Designing a minibinder against a bacterial methyltransferase

The target is a bacterial SAM-dependent methyltransferase, or possibly one domain of it.

Target sequence: MLDPGCGDGTLTSEIGGREAEVLGVDSSAELLEAARARGVPTQRMDGQALTFEAEFDAVFTNAALHWMRDHDAVVRGVSRALRPGGRFVGEFGGHGNVAAIVTALVAALGHQGLDGAARIPWVFPTPQEWRRRLEEQGFEVRLAVLIPRPTPLPTGMEGWLATFANPFVSGLAPPEREAVLAEAVRLLMLTLRAQDGSWTADYVRLRFAALLA

The starting binder is a helical protein of 92 residues: MSPRDRARADALRPVFLRKLRESPTAREAVVDAMLILDMFSFRRNLSPEMRAFADAAFDALNELLDRNPNPSPEEAQRVYDRVLADYRRRNR

The site on the target combines a helix carrying Leu11 and Ile15 with strands carrying Val89, Leu143, Val145 and Ile147. Around these hydrophobic residues lie Arg87, Arg142, Arg149, Arg207, Glu19 and Asp57. The binder meets this surface mainly through its second helix. All structures and outcomes here are computed, and none has been checked by experiment.

1. What does F58N, in the binder's third helix, do? It is predicted to bind worse. Phe58 rests against the target's Arg142, whereas with Asn58 the binder finds no reliable placement. An aromatic ring can stack on an arginine, and a small amide is probably a poor substitute.

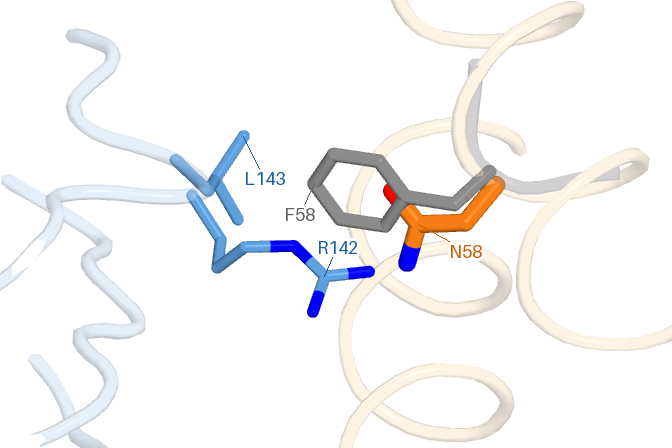
F58N beside the target's Arg142 and Leu143, with the old side chain gray, the new one orange and target residues blue. Each close-up shows one of several predicted models, with close polar atoms joined by dashes; a bond that most other predictions lack is treated as absent in the text.

2. How about E28D, in the second helix? Predicted binding is essentially unchanged. Glu28 lies against the target's Ile147 and Arg149 and forms a salt bridge with the latter. The shorter Asp28 gives up the packing but pairs with both Arg149 and Arg207, apparently an even trade. Glu28 stays.

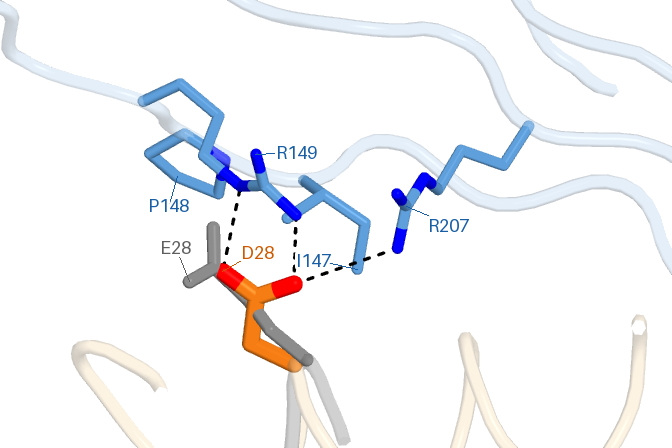
E28D with the target's Ile147, Arg149 and Arg207.

3. What happens when R8Y, in the first helix, accompanies L35Q, in the second? The calculation shows no real preference. Binder residue 8 goes from grazing the target's Glu19 to touching Ile15. Residue 35 keeps the target's Val89, loses Leu143 and gains a hydrogen bond to Arg207. Gains and losses may cancel, and neither mutation is kept.

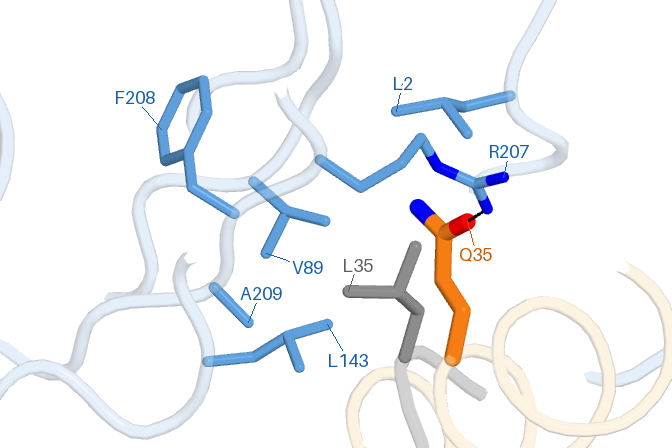
L35Q with the target's Val89, Leu143 and Arg207.

4. And D32S with S41T, both in the second helix? Together they are expected to enhance affinity. Ser32 replaces a salt bridge to the target's Arg207 with a hydrogen bond. Thr41 keeps the hydrogen bond to the target's Arg87 and adds packing against it, plausibly through its extra methyl group. Either mutation could be responsible, and both enter the working design.

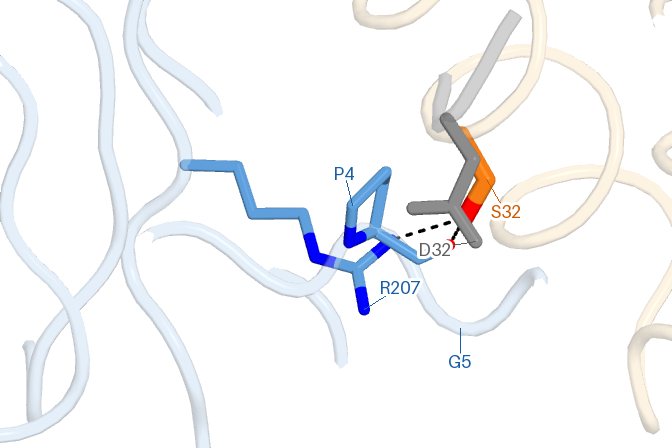
D32S with the target's Pro4, Gly5 and Arg207.

5. What follows from M34K, in the second helix, and R44F, in the loop after it? The result is a large predicted loss, with no dependable binding arrangement. Met34 only brushes the target's Leu143, but Arg44 forms salt bridges with the target's Glu21 and Asp57, which phenylalanine cannot make. That loss could be to blame, as could a new charge beside a leucine. Both mutations are dropped.

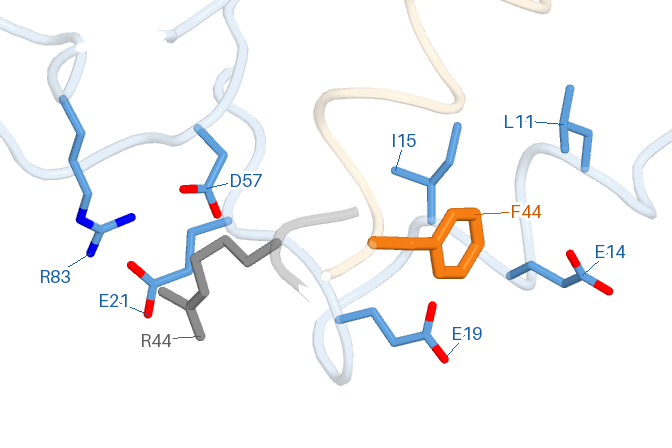
R44F laid onto the earlier design's pose, near the target's Glu19, Glu21 and Asp57.

6. What does F42A do at the end of the second helix? It is predicted to boost binding. Phe42 contacts the target's Ala58, Arg87 and Val89, while Ala42 touches only Asp57. However, the binder's Met34 now settles against Leu143, and its Leu35 against Val89 and Ala209. Removing the ring may let the helix seat more closely. Ala42 is carried forward.

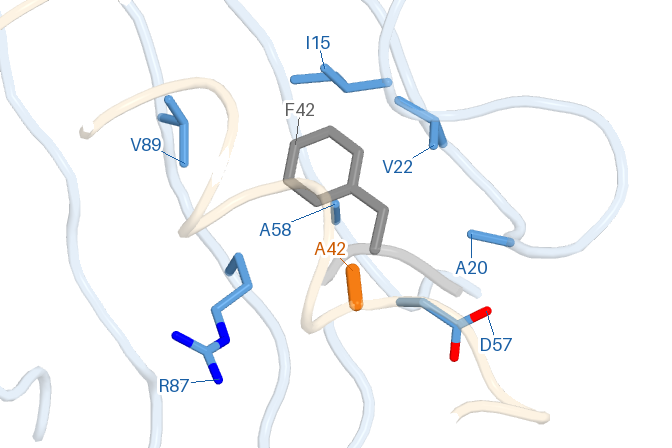
F42A with the target's Asp57, Ala58, Arg87 and Val89.

7. Back in the third helix, how does F58I fare? It is disfavored by the calculation. Unlike Phe58, Ile58 hardly reaches the target's Arg142. The binder shifts, and its Leu35 leaves Val89 and Arg207 for Leu143. Hydrophobicity alone seems insufficient at position 58, so the phenylalanine stays.

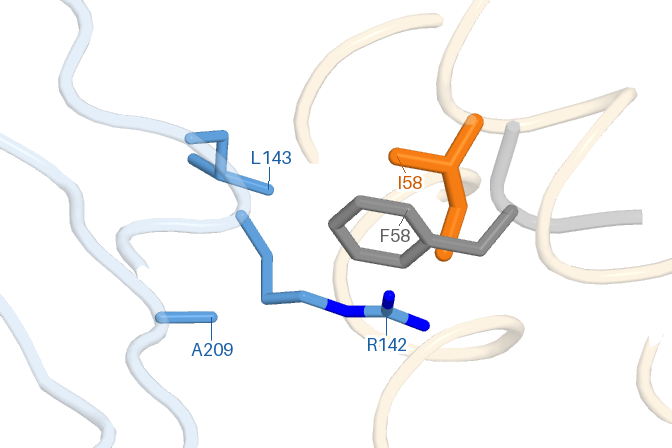
F58I with the target's Arg142, Leu143 and Ala209.

8. What about D38Y, in the second helix? It is expected to reduce affinity. Asp38 forms salt bridges with the target's Arg87 and Arg142. Tyr38 gives these up and extends its packing to Val89 and Ala210, while the binder's Leu35 loses Ala209 and its Ala42 loses Asp57. The ring may crowd the interface, and it is not adopted.

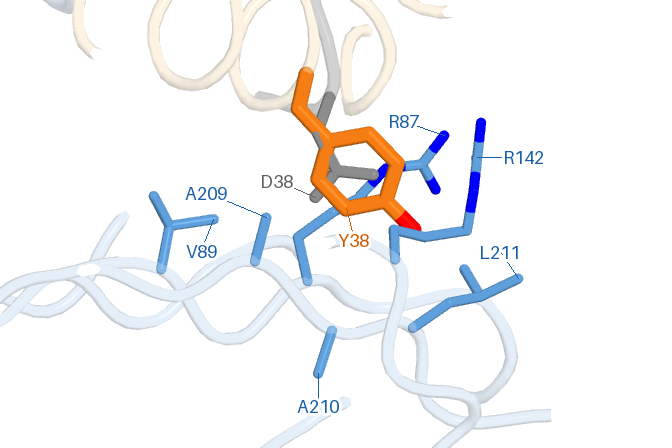
D38Y with the target's Arg87, Val89, Arg142 and Ala209.

9. How do F40L, in the second helix, and N45R, just beyond it, perform? The pair is predicted to diminish binding. Phe40 skims the target's Ile15, and Leu40 has no lasting contact. Residue 45 only grazes the target's Glu19, whether it is asparagine or arginine. These small differences do not explain the outcome, and the working design stands.

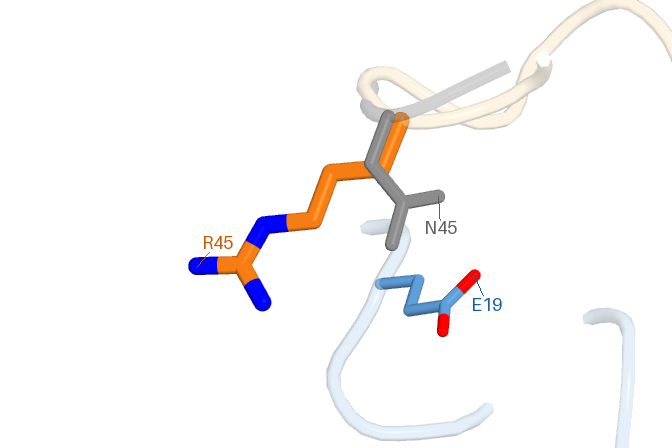
N45R near the target's Glu19.

10. What if E28K is combined with F58N? Binding is predicted to be far worse, and the binder has no convincing position on the target. Glu28 now pairs with the target's Arg149 and Arg207, which would probably repel a lysine. Asn58 also removes the ring from Arg142, a change already disfavored in round 1, so the charge reversal's share is uncertain. Neither is kept.

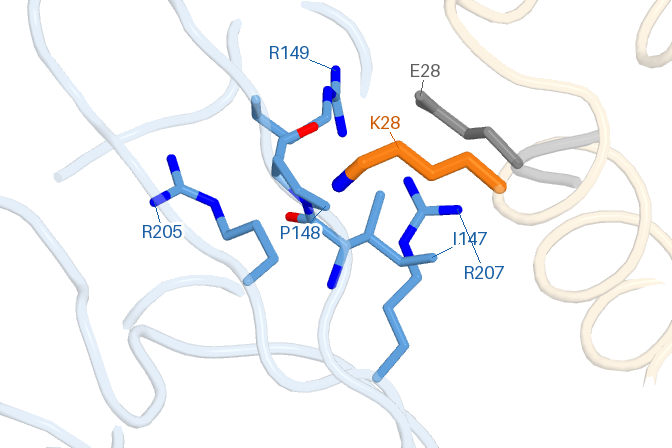
E28K laid onto the earlier design's pose, near the target's Ile147, Arg149 and Arg207.

11. How does F58Q compare? The calculation strongly disfavors it. Phe58's contact with the target's Arg142 gives way to a complex that cannot be modelled with confidence. Asparagine, isoleucine and glutamine all fall short here, suggesting that the flat aromatic face matters. Phe58 remains.

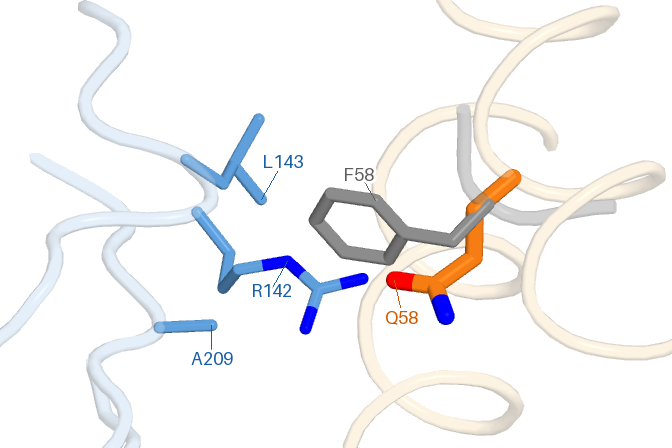
F58Q with the target's Arg142, Leu143 and Ala209.

12. What does L35M do in the middle of the second helix? It brings a predicted gain. Leu35 touches the target's Val89, Arg207, Phe208 and Ala209. Met35 keeps Val89 and Arg207 and trades the others for Gly90 and Leu143. A flexible, unbranched side chain may follow this surface better. Met35 joins the working design.

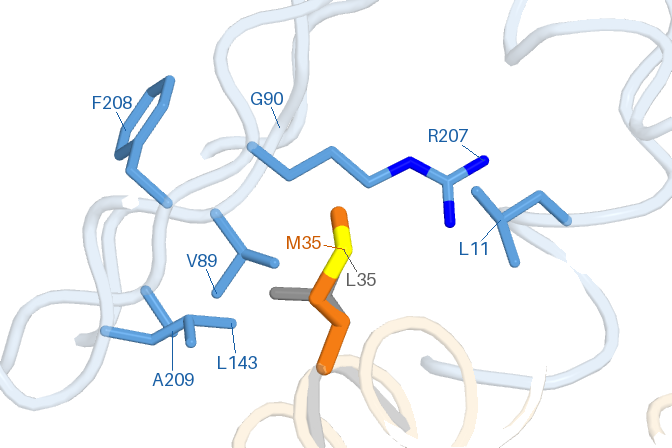
L35M with the target's Val89, Gly90, Leu143 and Arg207.

13. And R78A, in the fourth helix? Expected affinity stays about the same. Neither Arg78 nor Ala78 makes steady contact with the target, so there is presumably little to gain or lose. The arginine is retained.

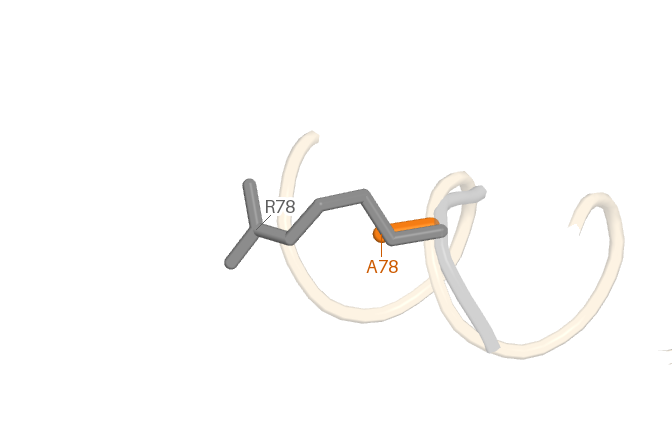
R78A, with no target residue close enough to be drawn.

14. What comes of D38V, in the second helix, with N62K, in the third? The combination is predicted to bind better. Val38 loses Asp38's salt bridges but still nestles against the target's Arg87, Arg142 and Ala209, adding Val89 and a backbone hydrogen bond to Arg87. The binder's Asp59 replaces its Asp55 as a partner for Arg142. Since Tyr38 also lacks the charge, compact size may be what distinguishes valine. Residue 62 makes no steady contact in either form, though its contribution cannot be excluded. Both mutations are kept.

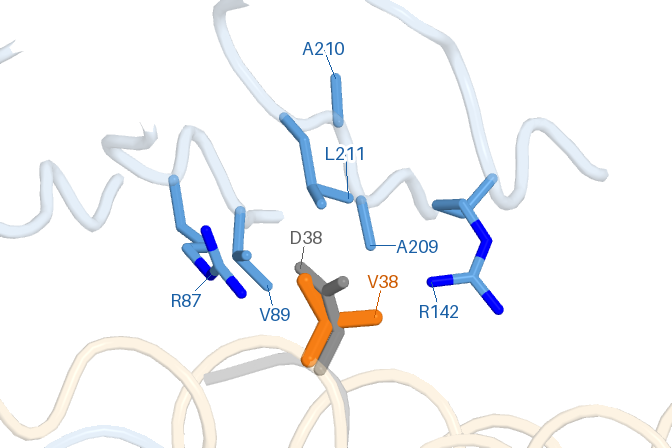
D38V with the target's Arg87, Val89, Arg142 and Ala209.

15. What about the neighboring mutations V31Y and S32P, in the second helix? They are expected to reduce affinity sharply. Val31 sits against the target's Val145 and Arg207, while Tyr31 spreads over Leu143, Val145 and Ile147. Pro32 touches Arg207 but lacks Ser32's hydrogen bond, and the binder's Val38 loses Arg142. Proline may distort the helix, or tyrosine may be too bulky. Neither is carried forward.

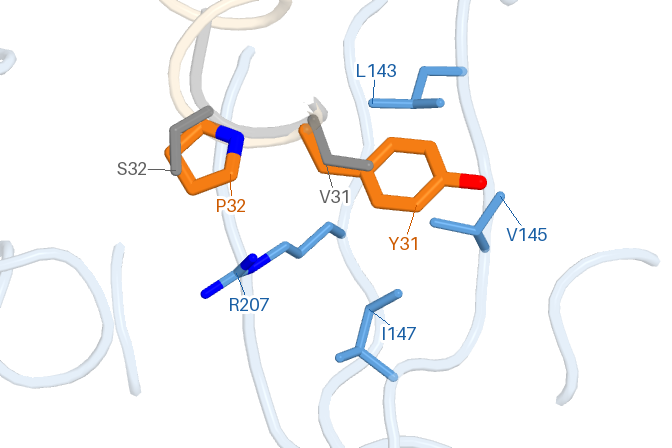
V31Y and S32P with the target's Leu143, Val145, Ile147 and Arg207.

The best design overall comes from round 14 and carries D32S, L35M, D38V, S41T, F42A and N62K. It is predicted to bind far better than the starting design, with a confidently modelled interface.

Final sequence: MSPRDRARADALRPVFLRKLRESPTAREAVVSAMMILVMFTARRNLSPEMRAFADAAFDALKELLDRNPNPSPEEAQRVYDRVLADYRRRNR

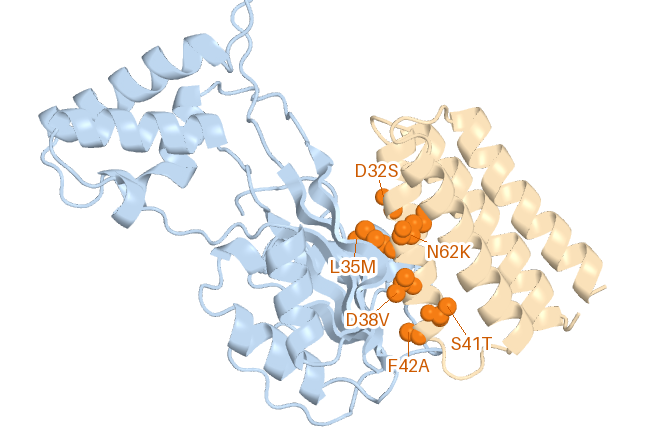
The final complex, with the target pale blue, the binder pale orange and side chains that differ from the start as orange spheres.

What, then, does this target want from a binder? The predictions favor an intact second helix that lays nonpolar side chains of modest size across the target's strands and nearby helix: Val31, Met34, Met35, Ile36, Val38 and Met39. They prefer methionine to leucine at binder position 35, and alanine to phenylalanine at 42. Ser32 and Thr41, favored as a pair, supply hydrogen bonds to the target's Arg207 and Arg87.

Around this core, the predictions support an aromatic ring at binder position 58 against the target's Arg142, with the binder's Asp59 alongside. Either acid serves at position 28, facing the target's Arg149, and the binder's Arg43 and Arg44 pair with the target's Glu19 and Asp57.

The clearest things to avoid are replacing Phe58 with a nonaromatic residue and placing tyrosine at 38. Lysine at 28 or 34, tyrosine at 31, proline at 32, leucine at 40, phenylalanine at 44 and arginine at 45 also warrant caution, though each is disfavored only as part of a pair.